# Designing a minibinder for an Actinomycetes histidine triad protein

The target is a histidine triad (HIT) family protein from Actinomycetes.

Target sequence: MKHTPTRGCPFCGRIEAGDVEHTWHSTAGTVVAFTPHHPVVPGHLLFVPEVHVVDAADAPDVTALTMGRAAAYLAELGVDAHLIANVGPDADQTVFHLHIHLVPRVRGDGVTMPWTGQRREATA

Starting binder: GAYVKRFEKEPPYFVIVVGLSEEKVKKALEENGIELGESIEVNNYVSKARKRSIAQIVIDKELENAKEYEEKIFEILKKLAQ

The predicted pose of the binder on its target:
Amino acid sequence: MKHTPTRGCPFCGRIEAGDVEHTWHSTAGTVVAFTPHHPVVPGHLLFVPEVHVVDAADAPDVTALTMGRAAAYLAELGVDAHLIANVGPDADQTVFHLHIHLVPRVRGDGVTMPWTGQRREATA
Amino acid sequence: GAYVKRFEKEPPYFVIVVGLSEEKVKKALEENGIELGESIEVNNYVSKARKRSIAQIVIDKELENAKEYEEKIFEILKKLAQ
Repeated sequence: MKHTPTRGCPFCGRIEAGDVEHTWHSTAGTVVAFTPHHPVVPGHLLFVPEVHVVDAADAPDVTALTMGRAAAYLAELGVDAHLIANVGPDADQTVFHLHIHLVPRVRGDGVTMPWTGQRREATA
Repeated sequence: GAYVKRFEKEPPYFVIVVGLSEEKVKKALEENGIELGESIEVNNYVSKARKRSIAQIVIDKELENAKEYEEKIFEILKKLAQ
């Protein structure tokens, strides 16, 4: 499968420059991983397919490959974490190259989810 | 419908337009005196599965008066998207 980098994409640029922390090749494609510029917690990684697709909804097979790689990595770490894809600007996507966040969690780290305040209110 | 979202708290500023072609976005900016290039760049992405064009206007953090440009660009594109 031929990969064509998208002009102006910072993740395509990082991949082409080899500015990544991990690389996995397979017959289904290549996935890389690297730390975002502003990690939310220690160990925060982005899992990114070498092929440029816009988001997790654009090419489900590429999403499956990328999420599977992130999950395999998490299994080796043995920690609790989030695996998150932001799809679209209203979900705060600002880089339009598919990426899966792996966000390690520890008790008390202050990280919240979109449903935390809404689902934790006591209504008993 | 077309809509515009801004990400403005710190440079680089982004203005994102969903639902309008790259050509229409660039034309509107140029007609309103915005000079496109390395300081104000338009990147275009197409979601084929969702049939959406996404234009991202990136305003270089080193551009003089970058915040004023962000505000002007947002207003131009918001009107375009109406």

All structures and binding effects described here are predicted by computer, not measured at the bench.

## Variant 1

What happens when the binder takes K5->A, F7->S and N43->S together?

Prediction: The variant ranks lower than the starting design. It has no reliable placement on the target. In the starting binder's first strand, K5 forms a salt bridge with target D90 and rests against P89, while F7 covers target D92 and T94. N43 only grazes target R7 and G8. Smaller side chains probably give up too much contact, so the start remains the working design.

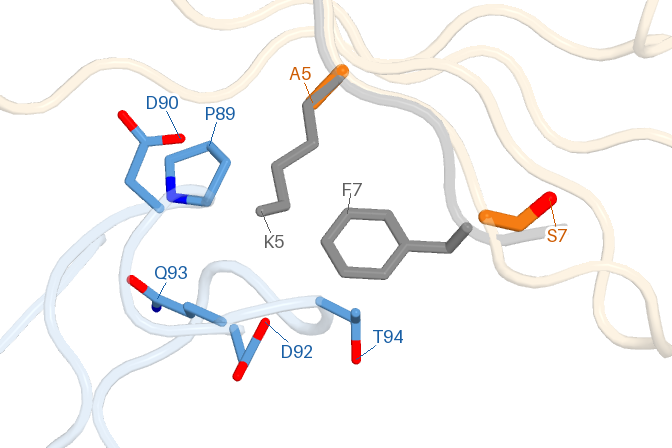
Close-up of K5->A and F7->S, laid onto the earlier design's pose near target P89, D90, D92 and T94, with old side chains gray, new ones orange and target residues blue. These views use one predicted model apiece and draw its polar contacts as dashes; some don't hold up in repeat predictions, and the text doesn't count them.

## Variant 2

How does the binder respond to V46->E, S47->D and E71->D?

Prediction: It is expected to be a weaker binder, and its docking becomes uncertain. Third-strand V46 and S47 lie close to target D58, with S47 also near D55; helical E71 has no lasting contact. New carboxylates may be repelled by those aspartates.

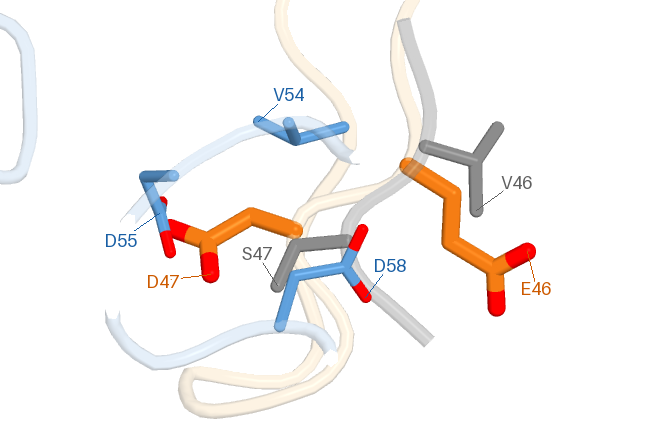
V46->E and S47->D beside target V54, D55 and D58.

## Variant 3

What does I54->M do in the binder's fourth strand?

Prediction: The rank is about the same, and the working design keeps I54. Isoleucine touches target F96. Methionine holds that contact and reaches target P89, which binder V18 stops touching. Some contacts are also gained elsewhere, but either hydrophobic side chain seems adequate here.

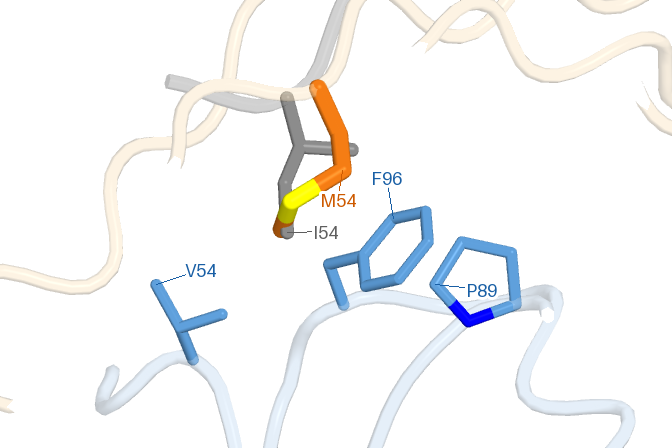
I54->M with target V54, P89 and F96.

## Variant 4

What follows from Q56->L, in the same strand?

Prediction: This variant ranks lower. No dependable bound arrangement emerges. Binder Q56 hydrogen-bonds to the backbone of target T94, which leucine's hydrocarbon side chain cannot do. That bond probably helps position the binder.

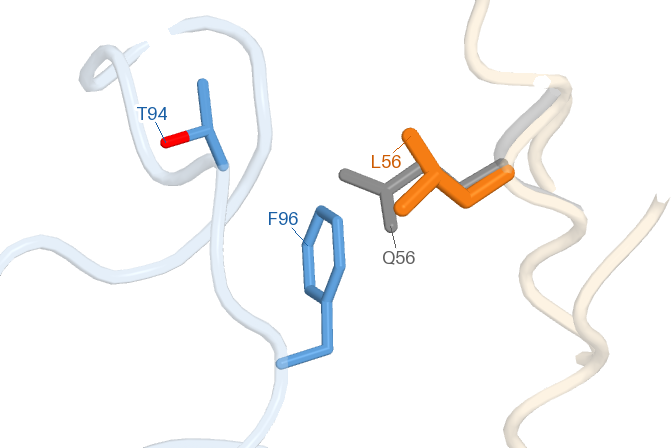
Q56->L near target T94 and F96.

## Variant 5

How do K5->W, F7->Q and Y45->F fare together?

Prediction: A weaker binder is expected, with no settled position on the target. The changes remove the charge that pairs with target D90, the ring over target D92 and T94, and the hydroxyl of binder Y45, which lies against target T6, H52 and F96. Their separate effects cannot be told apart.

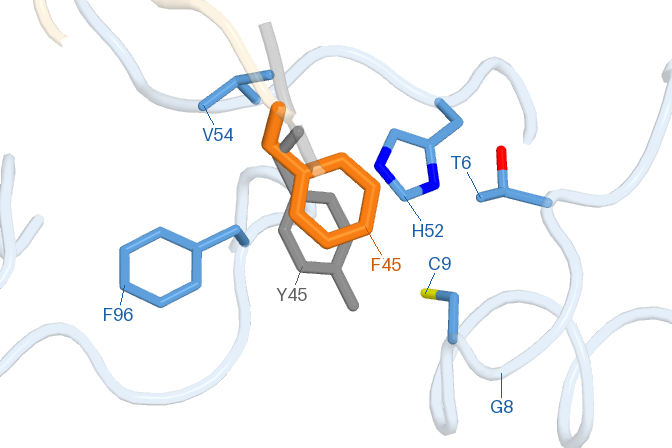
Y45->F among target T6, H52 and F96.

## Variant 6

What is the effect of Y3->K, I16->L, R50->L and I54->H?

Prediction: The combination ranks below the working design. Its placement is unreliable. Previously, binder Y3 touches target D90, R50 touches A57, and I16 and I54 both meet F96, with I16 also on P89. Reshaping that hydrophobic pair and making one member polar may hurt, but the other changes could equally be responsible.

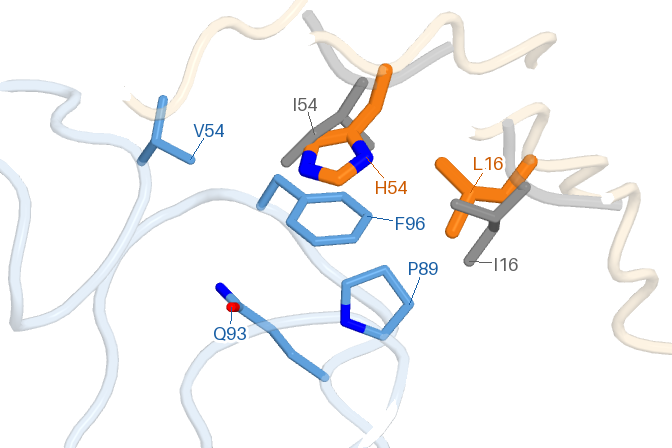
I16->L and I54->H around target P89 and F96.

## Variant 7

What comes of Y45->I in the binder's third strand?

Prediction: The ranking is essentially level, so Y45 stays. Isoleucine keeps the contact with target F96 but trades T6 and H52 for V54. Meanwhile, the binder's first strand gains polar contacts and loses some packing. A ring appears unnecessary for matching the starting design.

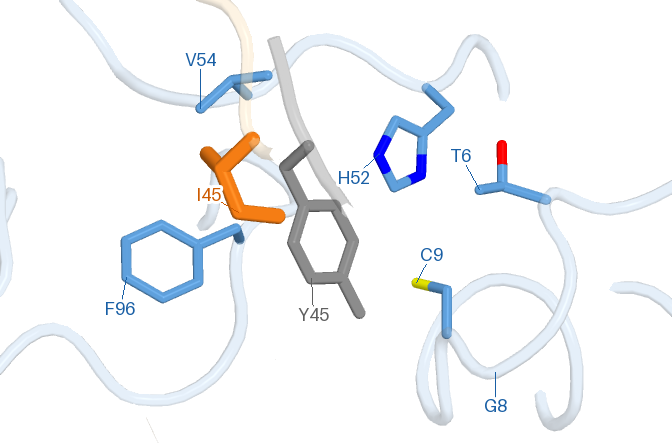
Y45->I with target T6, H52, V54 and F96.

## Variant 8

Where do Y3->R, F7->I, S47->D and K48->S leave the binder?

Prediction: It ranks lower, and the complex cannot be modelled with confidence. The rings facing target D90, D92 and T94 are gone, and a negative charge again approaches target D55 and D58. Binder K48 bonds to D58 through its backbone, which serine could also do in principle. No single cause is isolated.

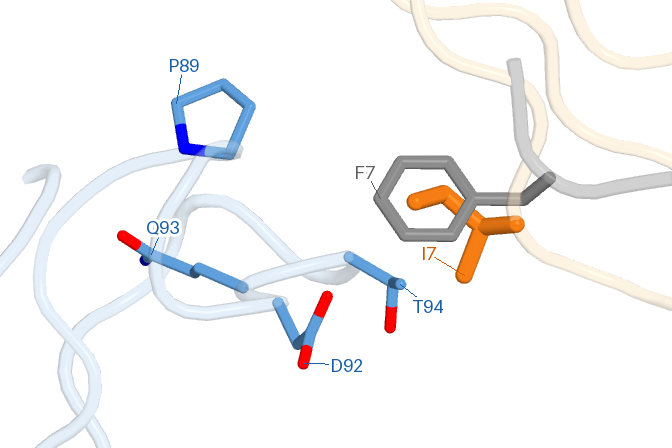
F7->I near target P89, D92 and T94.

## Variant 9

What about V46->I, R50->N, I54->V and Q56->M?

Prediction: The variant is expected to be a weaker binder. It finds no convincing docking position. Binder V46 only brushes the target, whereas R50 touches target A57 and I54 touches F96. Like leucine, methionine at 56 cannot donate a side-chain hydrogen bond to the target T94 backbone, a plausible contributor among these changes.

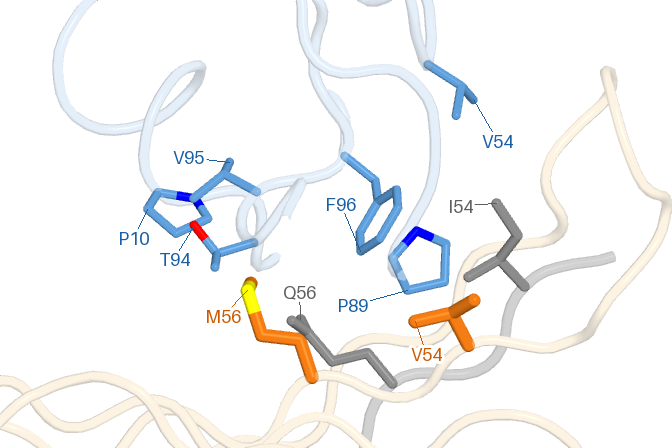
I54->V and Q56->M beside target P89, T94 and F96.

## Variant 10

How does the binder fare with Y45->W?

Prediction: It is expected to be a stronger binder and becomes the working design. Tryptophan retains target T6, H52 and F96 and extends to G8 and C9. Binder Y3 and K5 gain polar contacts too, but the same ones appear with Y45->I without raising the rank. The broader ring's coverage is therefore the likelier explanation.

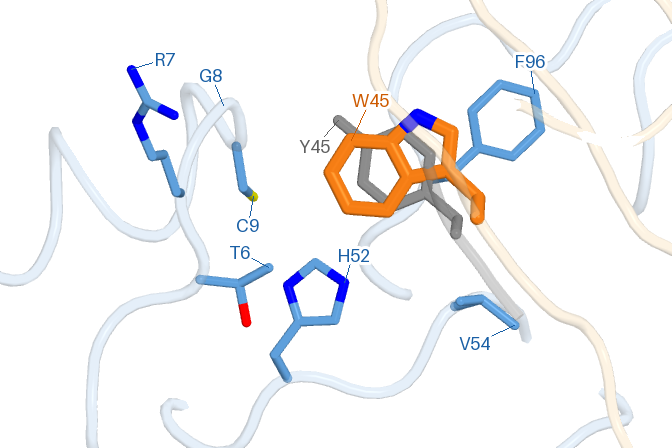
Y45->W among target T6, G8, C9, H52 and F96.

## Variant 11

What happens with S47->A, further along that strand?

Prediction: The variant ranks higher, and A47 joins W45 in the working design. Serine and alanine both just skim target V54, D55 and D58, so the contacts do not explain the gain.

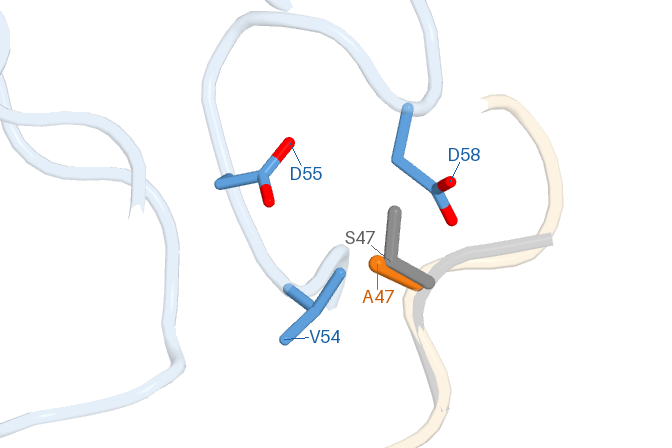
S47->A next to target V54, D55 and D58.

## Variant 12

What is the result of K5->N alone?

Prediction: A weaker binder is expected, so K5 stays. In the working design, this lysine lies against target P89, hydrogen-bonds to its backbone and forms a salt bridge with D92. Asparagine still touches P89 and bonds to D90, but loses the backbone bond and the bridge. Reach and positive charge seem to suit this acidic loop.

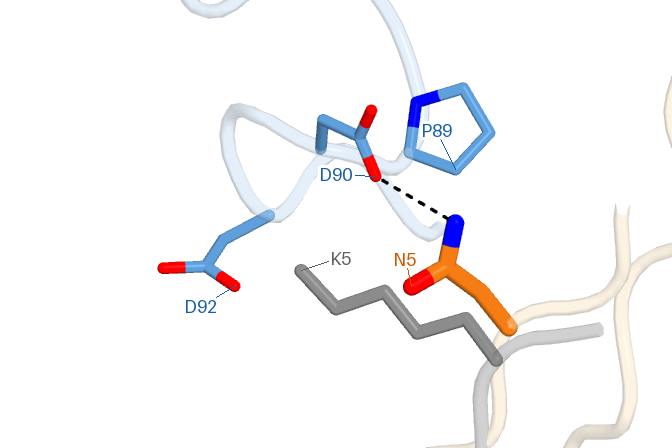
K5->N with target P89, D90 and D92.

## Variant 13

What does F14->I do in the binder's second strand?

Prediction: The rank hardly moves, and F14 is kept. Both side chains rest against target T94, suggesting that this contact does not need an aromatic ring.

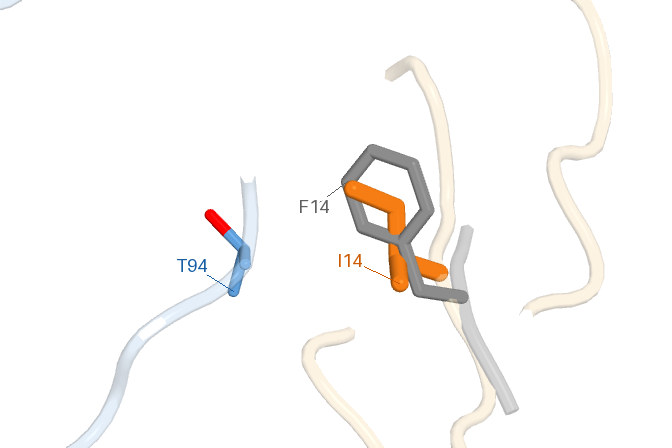
F14->I beside target T94.

## Variant 14

How do K5->S, E10->L and I16->V work out?

Prediction: The variant ranks far lower and is set aside. Serine bonds to target D90 but gives up lysine's contacts with P89 and D92. Binder V16 still meets target P89 and F96, while loop position 10 shifts from grazing target H38 to grazing T94. Losing lysine probably contributes, as in variant 12, though the other changes may add to the drop.

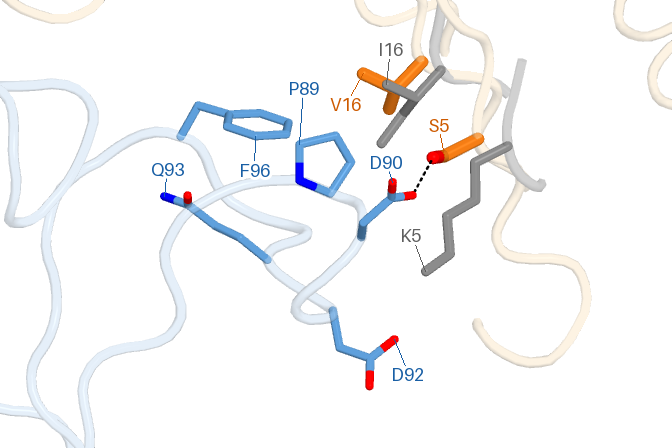
K5->S and I16->V near target P89, D90, D92 and F96.

## Variant 15

What follows from R50->D in the binder's loop?

Prediction: This is expected to be a much weaker binder, with no trustworthy placement. In the working design, R50 forms a salt bridge with target D55 and touches A57. Aspartate probably turns that attraction into repulsion.

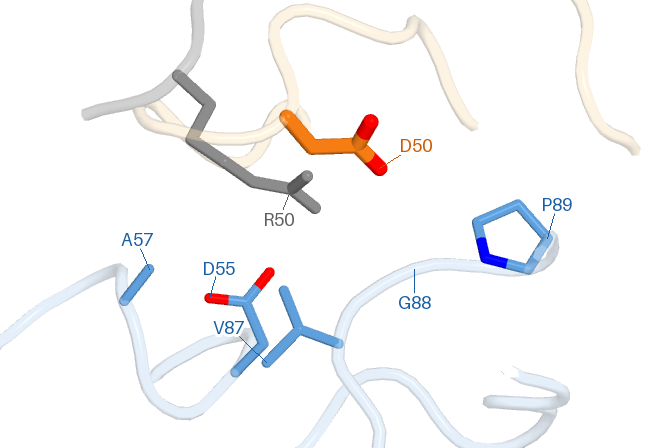
R50->D near target D55 and A57.

## Variant 16

And what about R50->L at that position?

Prediction: It also ranks far lower, so R50 remains. Leucine makes only glancing contact with target D55 and V87, and binder A49 shifts its packing from target D58 to A57. Since a neutral replacement is also costly, the salt bridge itself appears important.

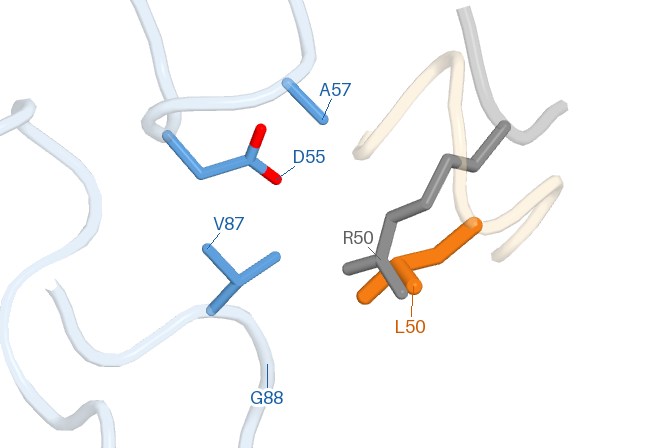
R50->L with target D55, A57 and V87.

## Variant 17

What do P12->K, N43->Y and N44->E do together?

Prediction: The variant ranks higher, and all three changes enter the working design. Binder N43 only grazes target G8, whereas tyrosine lies against R7 and G8. Positions 12 and 44 make no persistent target contact before or after. Elsewhere, binder K9 and I16 engage target T94 as F14 leaves it, and K5 loses its bridge to D92. The new ring may help, but it is not tested alone.

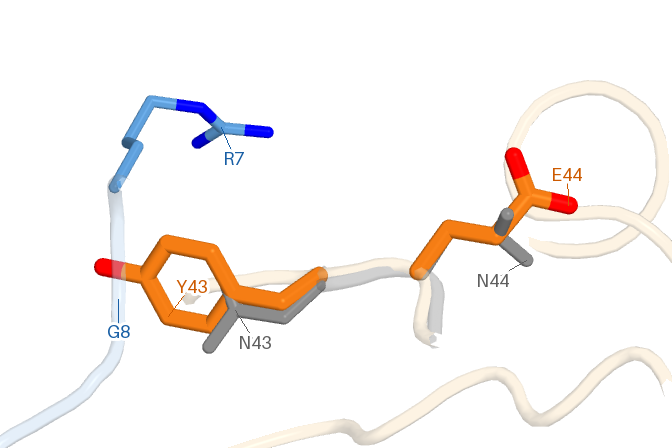
N43->Y and N44->E near target R7 and G8.

## Variant 18

What is the effect of W45->F, S53->T, Q56->K and F74->Y?

Prediction: A stronger binder is expected, and all four changes are carried forward. Phenylalanine at 45 keeps target T6, G8, H52 and F96 but loses C9. Lysine at 56 preserves glutamine's bond to the target T94 backbone and its contact with F96. Positions 53 and 74 have no lasting target contact. Binder F14 replaces K9 at target T94, A47 settles against V54, and Y3 loses a hydrogen bond to D90. These contacts offer no clear reason for the gain.

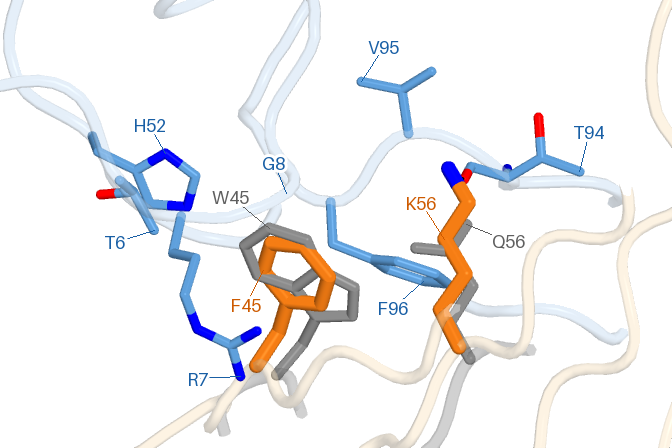
W45->F and Q56->K with target T6, G8, H52, T94 and F96.

## The final design

Variant 18 is the best overall. It ranks far higher than the start, and its interface is predicted with confidence. Its net changes are P12->K, N43->Y, N44->E, Y45->F, S47->A, S53->T, Q56->K and F74->Y.

Final binder: GAYVKRFEKEPKYFVIVVGLSEEKVKKALEENGIELGESIEVYEFVAKARKRTIAKIVIDKELENAKEYEEKIYEILKKLAQ

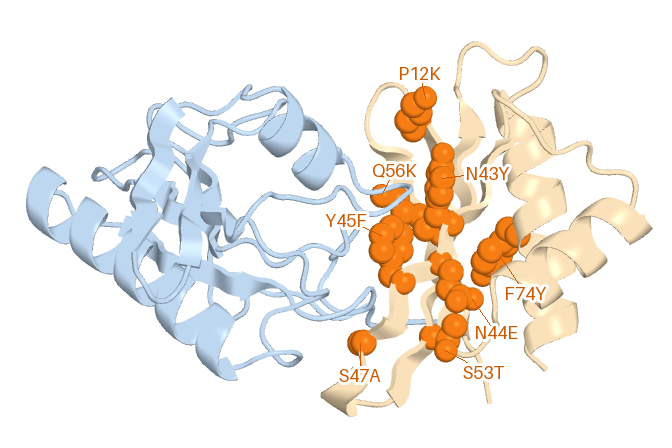
The whole final complex, with the target pale blue, the binder pale orange and side chains that differ from the start as orange spheres.

## What this target wants from a binder

The predictions favor a hydrophobic surface over the target's loops. Binder I16, F45 and I54 gather around target F96, while F7, F14, I16 and V18 cover P89 and T94 between them. Methionine at 54 and isoleucine at 14 are tolerated. At binder position 45, tryptophan is the only single change that raises the rank, although phenylalanine serves in the best combination. Nearby, binder Y43 and E22 meet target R7 through packing and a salt bridge, respectively, though neither is tested alone.

Around this surface, the predictions favor long, positive side chains: binder R50 for target D55, and K5 for target D90 or D92. Position 56 appears to need a hydrogen-bond donor, glutamine or lysine, for the target T94 backbone. Alanine is preferred to serine at 47, beside the binder loop whose K48 and A49 backbones bond to target D58.

The predictions argue against replacing R50 with an acidic or hydrophobic residue, swapping K5 for a short neutral one, or putting leucine at 56. Acidic residues at 46 and 47 also look unfavorable, although that evidence comes only from combined changes.